# Editing a minibinder against a Sneathia PTS transporter subunit

The target is the PTS N-acetylglucosamine transporter subunit IIBC from Sneathia, possibly just one domain of it.

Target sequence: MKKIIVASHHKLANGFKNTLEYILPNTVEIIDISAYLENVSVDKQIDEVLSNFTKEEQIFVFTDIPGGSVNQAFIRRLNDYNIELISGTNLSILISIATQLGEKNIDKDTIREEIINAASEIVYVNDKLASQSLDEDDE

Starting binder sequence: SKEDHVMALADAAGFVIKLIRRKLRKLKRTSDGETRDDIKELIINRLKALKNIIEKMIKILKEPD

Predicted complex (target, then binder):
Amino acid sequence: MKKIIVASHHKLANGFKNTLEYILPNTVEIIDISAYLENVSVDKQIDEVLSNFTKEEQIFVFTDIPGGSVNQAFIRRLNDYNIELISGTNLSILISIATQLGEKNIDKDTIREEIINAASEIVYVNDKLASQSLDEDDE
Amino acid sequence: SKEDHVMALADAAGFVIKLIRRKLRKLKRTSDGETRDDIKELIINRLKALKNIIEKMIKILKEPD
Repeated sequence: MKKIIVASHHKLANGFKNTLEYILPNTVEIIDISAYLENVSVDKQIDEVLSNFTKEEQIFVFTDIPGGSVNQAFIRRLNDYNIELISGTNLSILISIATQLGEKNIDKDTIREEIINAASEIVYVNDKLASQSLDEDDE
Repeated sequence: SKEDHVMALADAAGFVIKLIRRKLRKLKRTSDGETRDDIKELIINRLKALKNIIEKMIKILKEPD
């Protein structure tokens, strides 16, 4: 089974893991890293997790805050492992990548496209409903 | 309740179907044979994930109340 890494400040990564394990049964193994929740440094937690991967295999890593300390810790390791590093994570990008994992690597154009599509799933629903009402008036 | 759990899984299945449809539209507009084969493989992986969701929904509904 293919693996992904989700790393966050506090308990967010564990929340993503538990949610994904429930809604996507038998699809992907999620390795969660909760920075600053325990007495173990985030660098040590990251190195322990990454040690289970080869340098060549594609590793999807999802962090919470773009440019935050968790994200920066993975940035420092981009040359050490074949990491595809995504930040500003929502549930949509996790589902989108997890459901495509297989024997072949996912190409960078696909990754870019999935991110654009996942960002569009953040919707101000009030505007959508107002637009729907305007369309009915235009009949 | 069981209905609430199945509904949550149905929501996830619906989202995976949306992702499958998006890739199918990309496949329809792709002419390069090797690229088409890669897209098909990604769709098949999503179909397998969808199958697992459906199997879980069935299992929940079969459990005694």

Every structure and outcome here reflects a computed view of the interface, not a laboratory measurement.

## Charged and nonpolar contacts on both helices

Q: In step 1, would V16I, R22H, E41K and K56R together be a gain or a loss for predicted binding?

A: A large loss, so the starting design remains the baseline. In that design, binder Arg22 forms a salt bridge with target Glu121, and binder Glu41 with target Lys104. Histidine is mostly uncharged, and a lysine at 41 would face a like charge, so both pairings may fail. V16I and K56R are chemically milder, but the variant cannot be placed reliably on the target, leaving the cause uncertain.

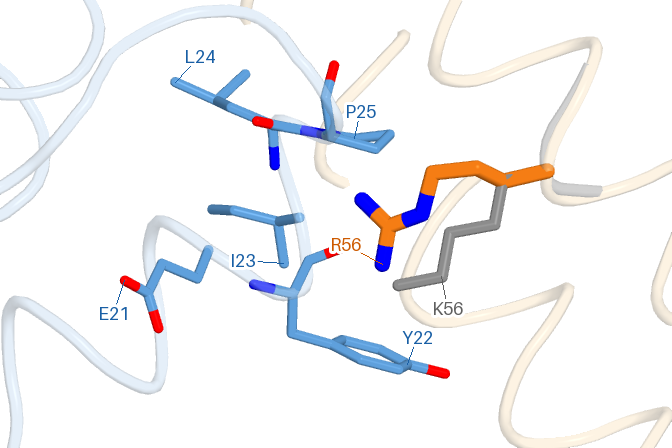
K56R, with the variant laid onto the baseline pose, showing the old side chain in gray, the new one in orange and target Glu21 through Pro25 in blue. Each close-up shows one of several predicted models, with close polar atoms joined by dashes; the discussion ignores those that don't recur across predictions.

Q: Is step 2, L42F with A49N, predicted to be affinity-enhancing, affinity-reducing or neutral?

A: Strongly affinity-reducing, and neither edit is kept. Binder Leu42 rests against target Gln100, and binder Ala49 against target Thr99. A rigid ring or a polar amide may fit poorly there, though no trustworthy complex emerges to show it.

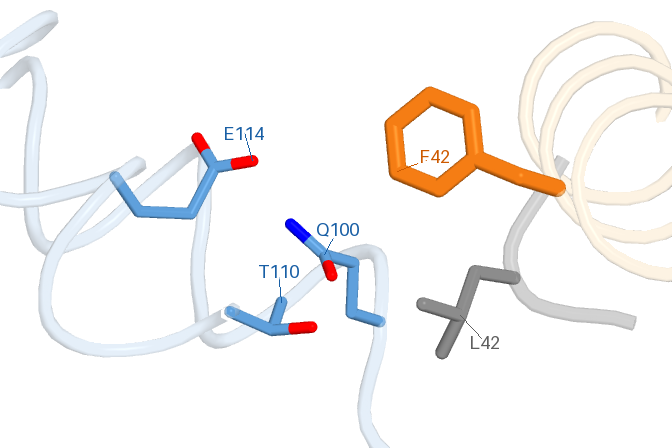
L42F beside target Gln100, Thr110 and Glu114.

Q: Does step 3, combining L9E, D38N, L42R and K56R, make the design bind better?

A: No, it is predicted to bind far worse and is dropped. The edits put charges on the binder leucines that touch target Ile23 and Gln100, and neutralize binder Asp38, a partner of target Lys104. Burying a charge is costly, which offers one explanation, but the new contacts are unresolved.

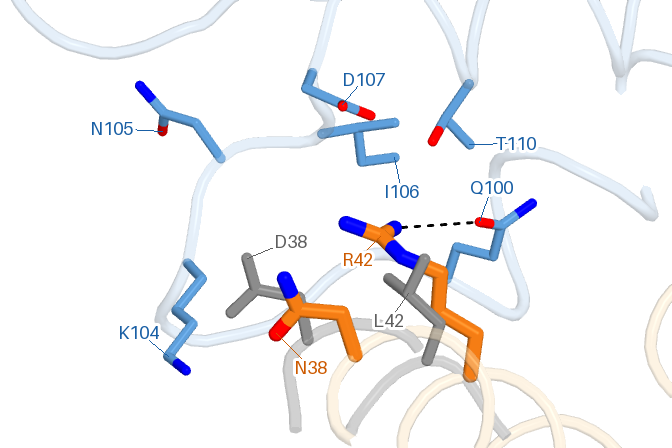
L42R and D38N near target Gln100, Lys104, Asp107 and Thr110.

## Around target Ile23 and Glu121

Q: Would step 4, L9K with R22E, tighten or loosen the grip on the target?

A: Loosen it, by prediction, so the baseline stands. Binder Lys9 hydrogen-bonds to the backbone of target Tyr22 but gives up leucine's nonpolar contact with target Ile23. Binder Glu22 places a negative charge beside target Glu121, probably turning attraction into repulsion. Elsewhere, binder Lys56 loses its own bond to the Tyr22 backbone.

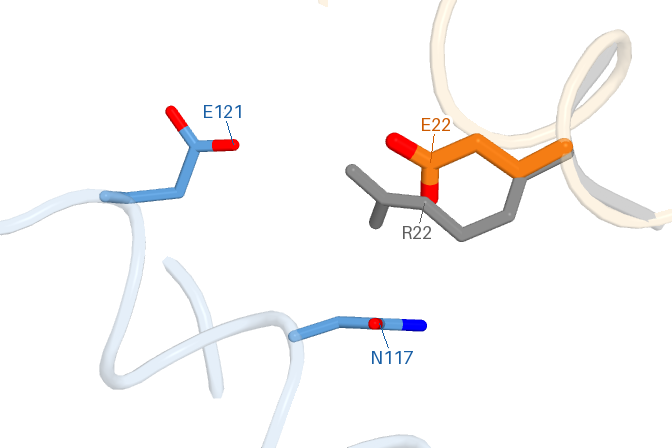
R22E beside target Asn117 and Glu121.

Q: Does the step 5 variant, A12H with R22E, show enhanced affinity over the baseline?

A: No, predicted affinity is greatly diminished, and the edits are discarded. The same charge reversal now comes with a bulky ring where the binder's small Ala12 meets target Ile23. Crowding could explain why this fares worse than step 4, although there is no dependable pose to check.

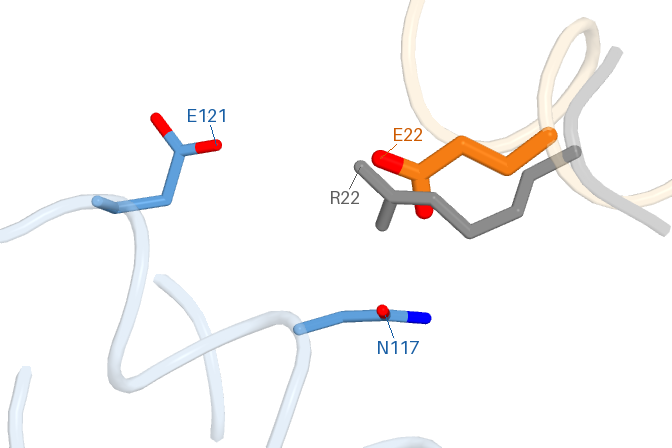
R22E in this variant, with target Asn117 and Glu121.

Q: Would step 6, with A12S, D38E, N45D and K56V, bind more weakly than the baseline, or more strongly?

A: More weakly, the prediction says, so nothing carries forward. Binder Ser12 stays against target Ile23 and adds a hydrogen bond to its backbone, but the other edits give up contacts. Binder Glu38 does not keep the salt bridge to target Lys104, and binder Val56 cannot bond to the backbone of target Tyr22 as lysine does. Binder Asp45 loses asparagine's bonds to the backbone of target Gln100 and Leu101, plausibly because a carboxylate has no hydrogen to donate.

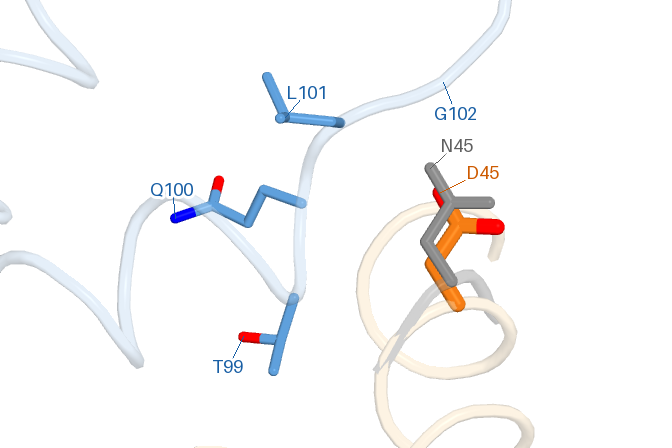
N45D beside target Thr99, Gln100, Leu101 and Gly102.

Q: In step 7, would V16L with K18N be a gain or a loss for binding?

A: A predicted loss, leaving the baseline unchanged. Binder Leu16 settles against target Thr99, which valine only grazes. The short, neutral Asn18, however, loses the binder's Lys18 salt bridge to target Glu121, and that may outweigh the added packing.

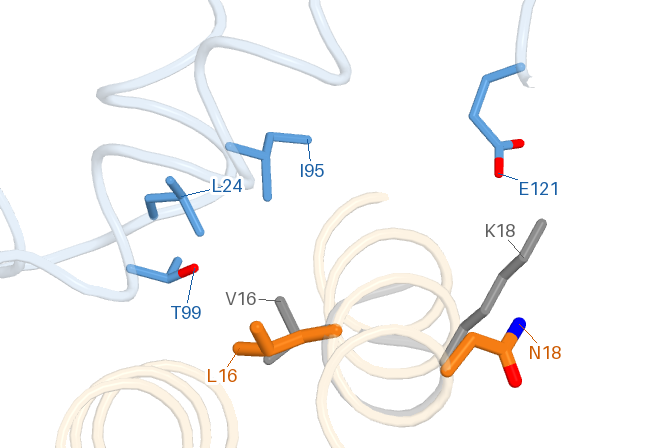
V16L and K18N with target Leu24, Ile95, Thr99 and Glu121.

Q: How would you classify step 8, with F15E, K18A, L19Q and L42F: affinity-enhancing, affinity-reducing or neutral?

A: Sharply affinity-reducing in the prediction, and it is set aside. In the baseline, binder Phe15 lies across target Ser92, Ile95 and Glu121, with binder Leu19 on target Ser96. The edits make this patch polar, add an acid near Glu121 and remove the lysine that pairs with it. Any of these, or L42F, could contribute, as the variant finds no convincing placement.

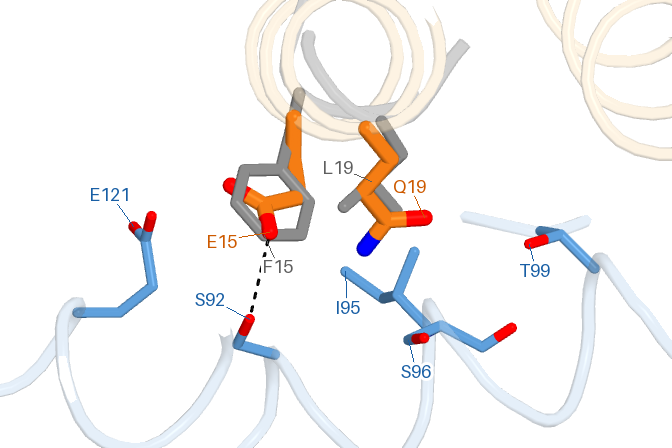
F15E and L19Q facing target Ser92, Ile95, Ser96 and Glu121.

## Around target Gln100 and the nearby charges

Q: Does step 9, L9V with R46L, improve binding?

A: No, predicted binding stays about the same, and the baseline is retained. Binder Val9 touches target Tyr22 in place of Ile23. Binder Leu46 still lies against target Thr99 and Gln100 but lacks arginine's side-chain bonds to target Ser96, Thr99 and Glu114. Meanwhile, binder Lys23 gains a hydrogen bond to Gln100. Arginine's elaborate network thus appears replaceable.

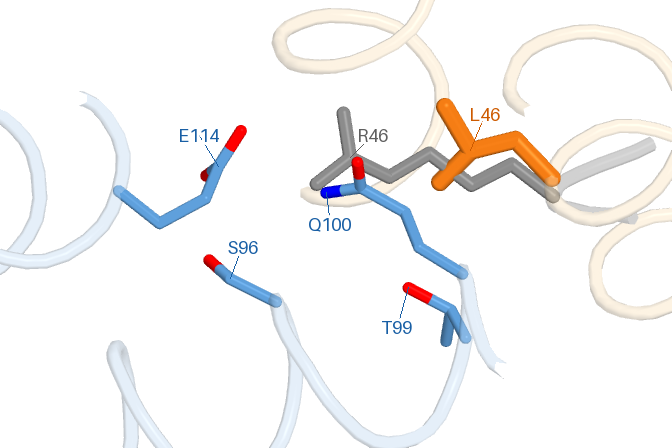
R46L among target Ser96, Thr99, Gln100 and Glu114.

Q: Would step 10, R29F with L42M, tighten or loosen the modelled grip?

A: Neither, likely, and the edits are not adopted. Binder Arg29 only brushes target Glu113, so phenylalanine has little to lose there. The flexible binder Met42 keeps target Gln100 and also reaches Thr110, while binder Glu41 loses its salt bridge to target Lys104. These changes may cancel.

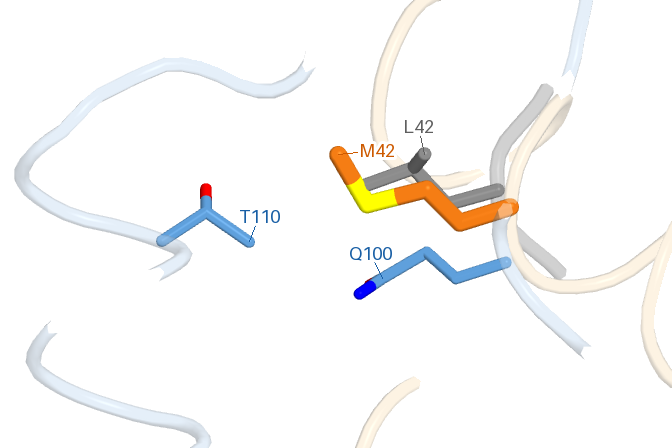
L42M beside target Gln100 and Thr110.

Q: Does the step 11 variant, K26Q with E41D, show enhanced affinity over the baseline?

A: No, computed affinity is diminished, so the baseline holds. Binder Gln26 lacks the charge that pairs lysine with target Glu113. Binder Asp41 keeps its charge but loses target Lys104, presumably because it is one carbon shorter. A salt bridge needs reach as well as charge.

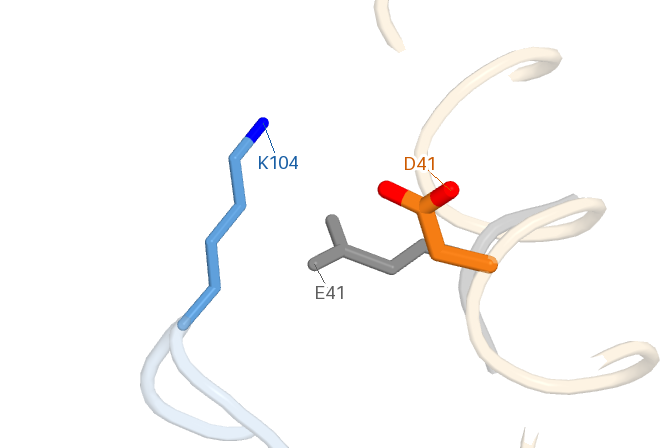
E41D near target Lys104.

Q: Would step 12, with K23N, R29L, E41D and R46K, give weaker or stronger binding than the baseline?

A: Weaker binding is expected, and the variant is left behind. K23N removes the charge that pairs with target Glu113 and Glu114, and E41D again shortens a partner of target Lys104. Binder position 29 is peripheral, and position 46 stays positive. Lost salt bridges are a reasonable guess, but the pose is too uncertain to confirm it.

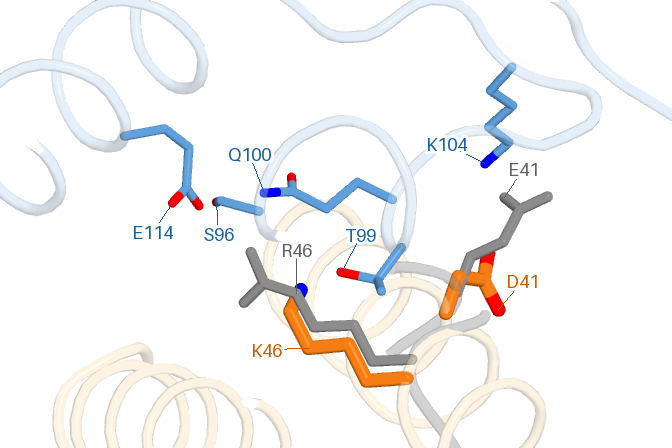
R46K and E41D with target Thr99, Gln100, Lys104 and Glu114.

Q: In step 13, would L9I with R46Q be a gain or a loss for binding?

A: A predicted gain, and this becomes the baseline. Binder Ile9 touches target Tyr22 in place of Ile23. Binder Gln46 stays against target Thr99 and Gln100 while giving up Ser96 and Glu114. Binder Lys23 now both hydrogen-bonds to and leans on Gln100, and binder Ile53 meets target Leu24. Replacing arginine may let these residues settle better, but the similar step 9 brings no gain, so the particular side chains at 9 and 46 seem to matter.

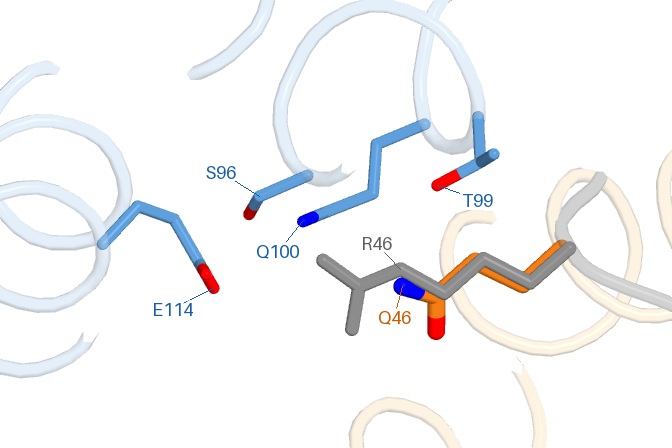
R46Q among target Ser96, Thr99, Gln100 and Glu114.

## The binder's second helix and the target's Pro25 loop

Q: Is step 14, D38R with K56S, affinity-enhancing, affinity-reducing or neutral?

A: Affinity-enhancing, as computed, and both edits join the baseline. Binder position 38 trades its salt bridge with target Lys104 for contact with target Asp107, whose charge suits arginine. Binder Ser56 stays against target Pro25 and hydrogen-bonds to Asn26 instead of the Tyr22 backbone. Binder His5 and Ala8 now rest on target Tyr22 as binder Ile9 leaves it. Either edit could be responsible.

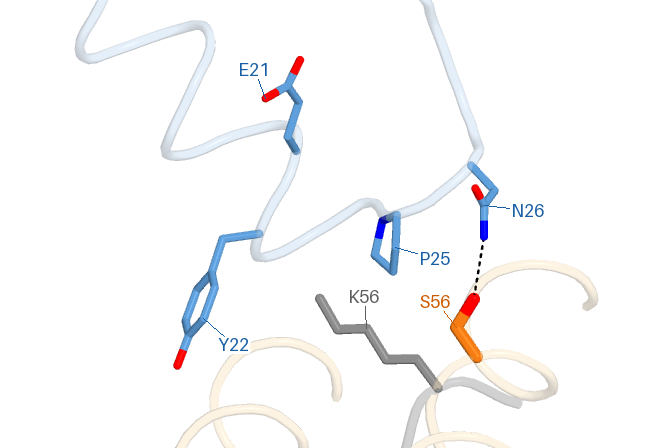
K56S beside target Glu21, Tyr22, Pro25 and Asn26.

Q: Does step 15, combining G14A, T35S, L47K and A49V, make the design bind better?

A: Yes, predicted binding goes up, and all four edits enter the baseline. Binder Val49 keeps alanine's contact with target Thr99 and extends to Thr27, perhaps filling a small gap. The other edited residues make no lasting contact with the target, but could act through the binder's fold. Alanine, for example, favors a helix more than glycine does.

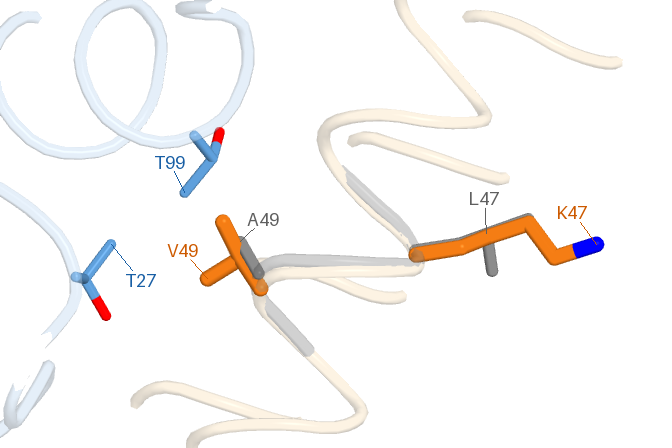
A49V and L47K, with target Thr27 and Thr99.

Q: Would step 16, Q46R with V49Q, tighten or loosen the grip on the target?

A: Loosen it greatly, according to the prediction, so neither edit is kept. Binder Arg46 regains its bonds to target Ser96 and Glu114, and binder Gln49 still touches target Thr27 and Thr99. Binder Lys23 leaves target Gln100 and pairs with Glu113. The contacts alone do not explain so large a drop, though confining a polar amide where valine sits may be costly.

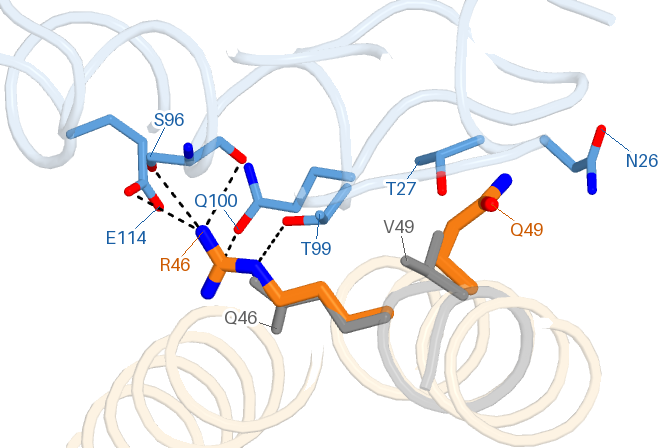
Q46R and V49Q with target Thr27, Ser96, Thr99, Gln100 and Glu114.

## The whole interface

The best design comes from step 15 and carries L9I, G14A, T35S, D38R, R46Q, L47K, A49V and K56S. It is predicted to bind far better than the start, and its interface is modelled with confidence.

Final binder sequence: SKEDHVMAIADAAAFVIKLIRRKLRKLKRTSDGESRDRIKELIINQKKVLKNIIESMIKILKEPD

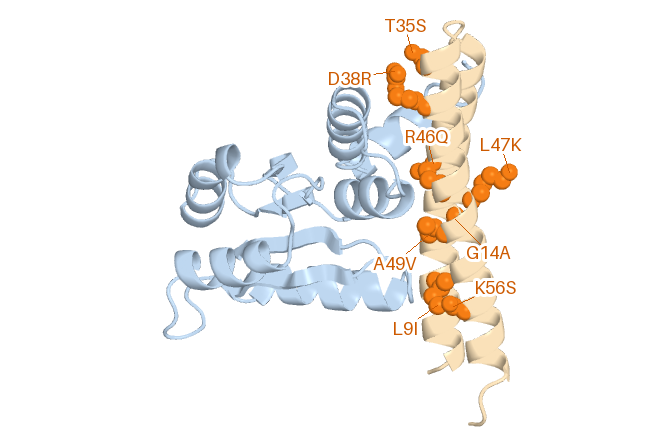
The final complex, with the target pale blue, the binder pale orange and side chains that differ from the start as orange spheres.

Every step combines edits, so preferences at single positions are inferences. On the binder's first helix, the predictions favor nonpolar side chains: Ile9 and a small Ala12 against target Ile23, and Phe15 and Leu19 over target Ser92, Ile95 and Ser96. They also favor long, positive ones, with binder Lys18 and Arg22 facing target Glu121, binder Lys23 facing target Glu114 and Gln100, and binder Lys26 facing target Glu113.

On the second helix, they favor binder Arg38 and Glu41 opposite target Asp107 and Lys104, respectively. Around target Thr99 and Gln100, the binder does well with leucine or methionine at 42, neutral amides at 45 and 46, and a compact valine at 49. Binder Asn52, Ile53 and Ser56 meet the target's Pro25 loop.

The predictions argue against charges at binder position 9, bulk at 12, acids near target Glu121, shortened or neutralized salt-bridge partners, phenylalanine at 42, aspartate at 45 and polar amides at 49.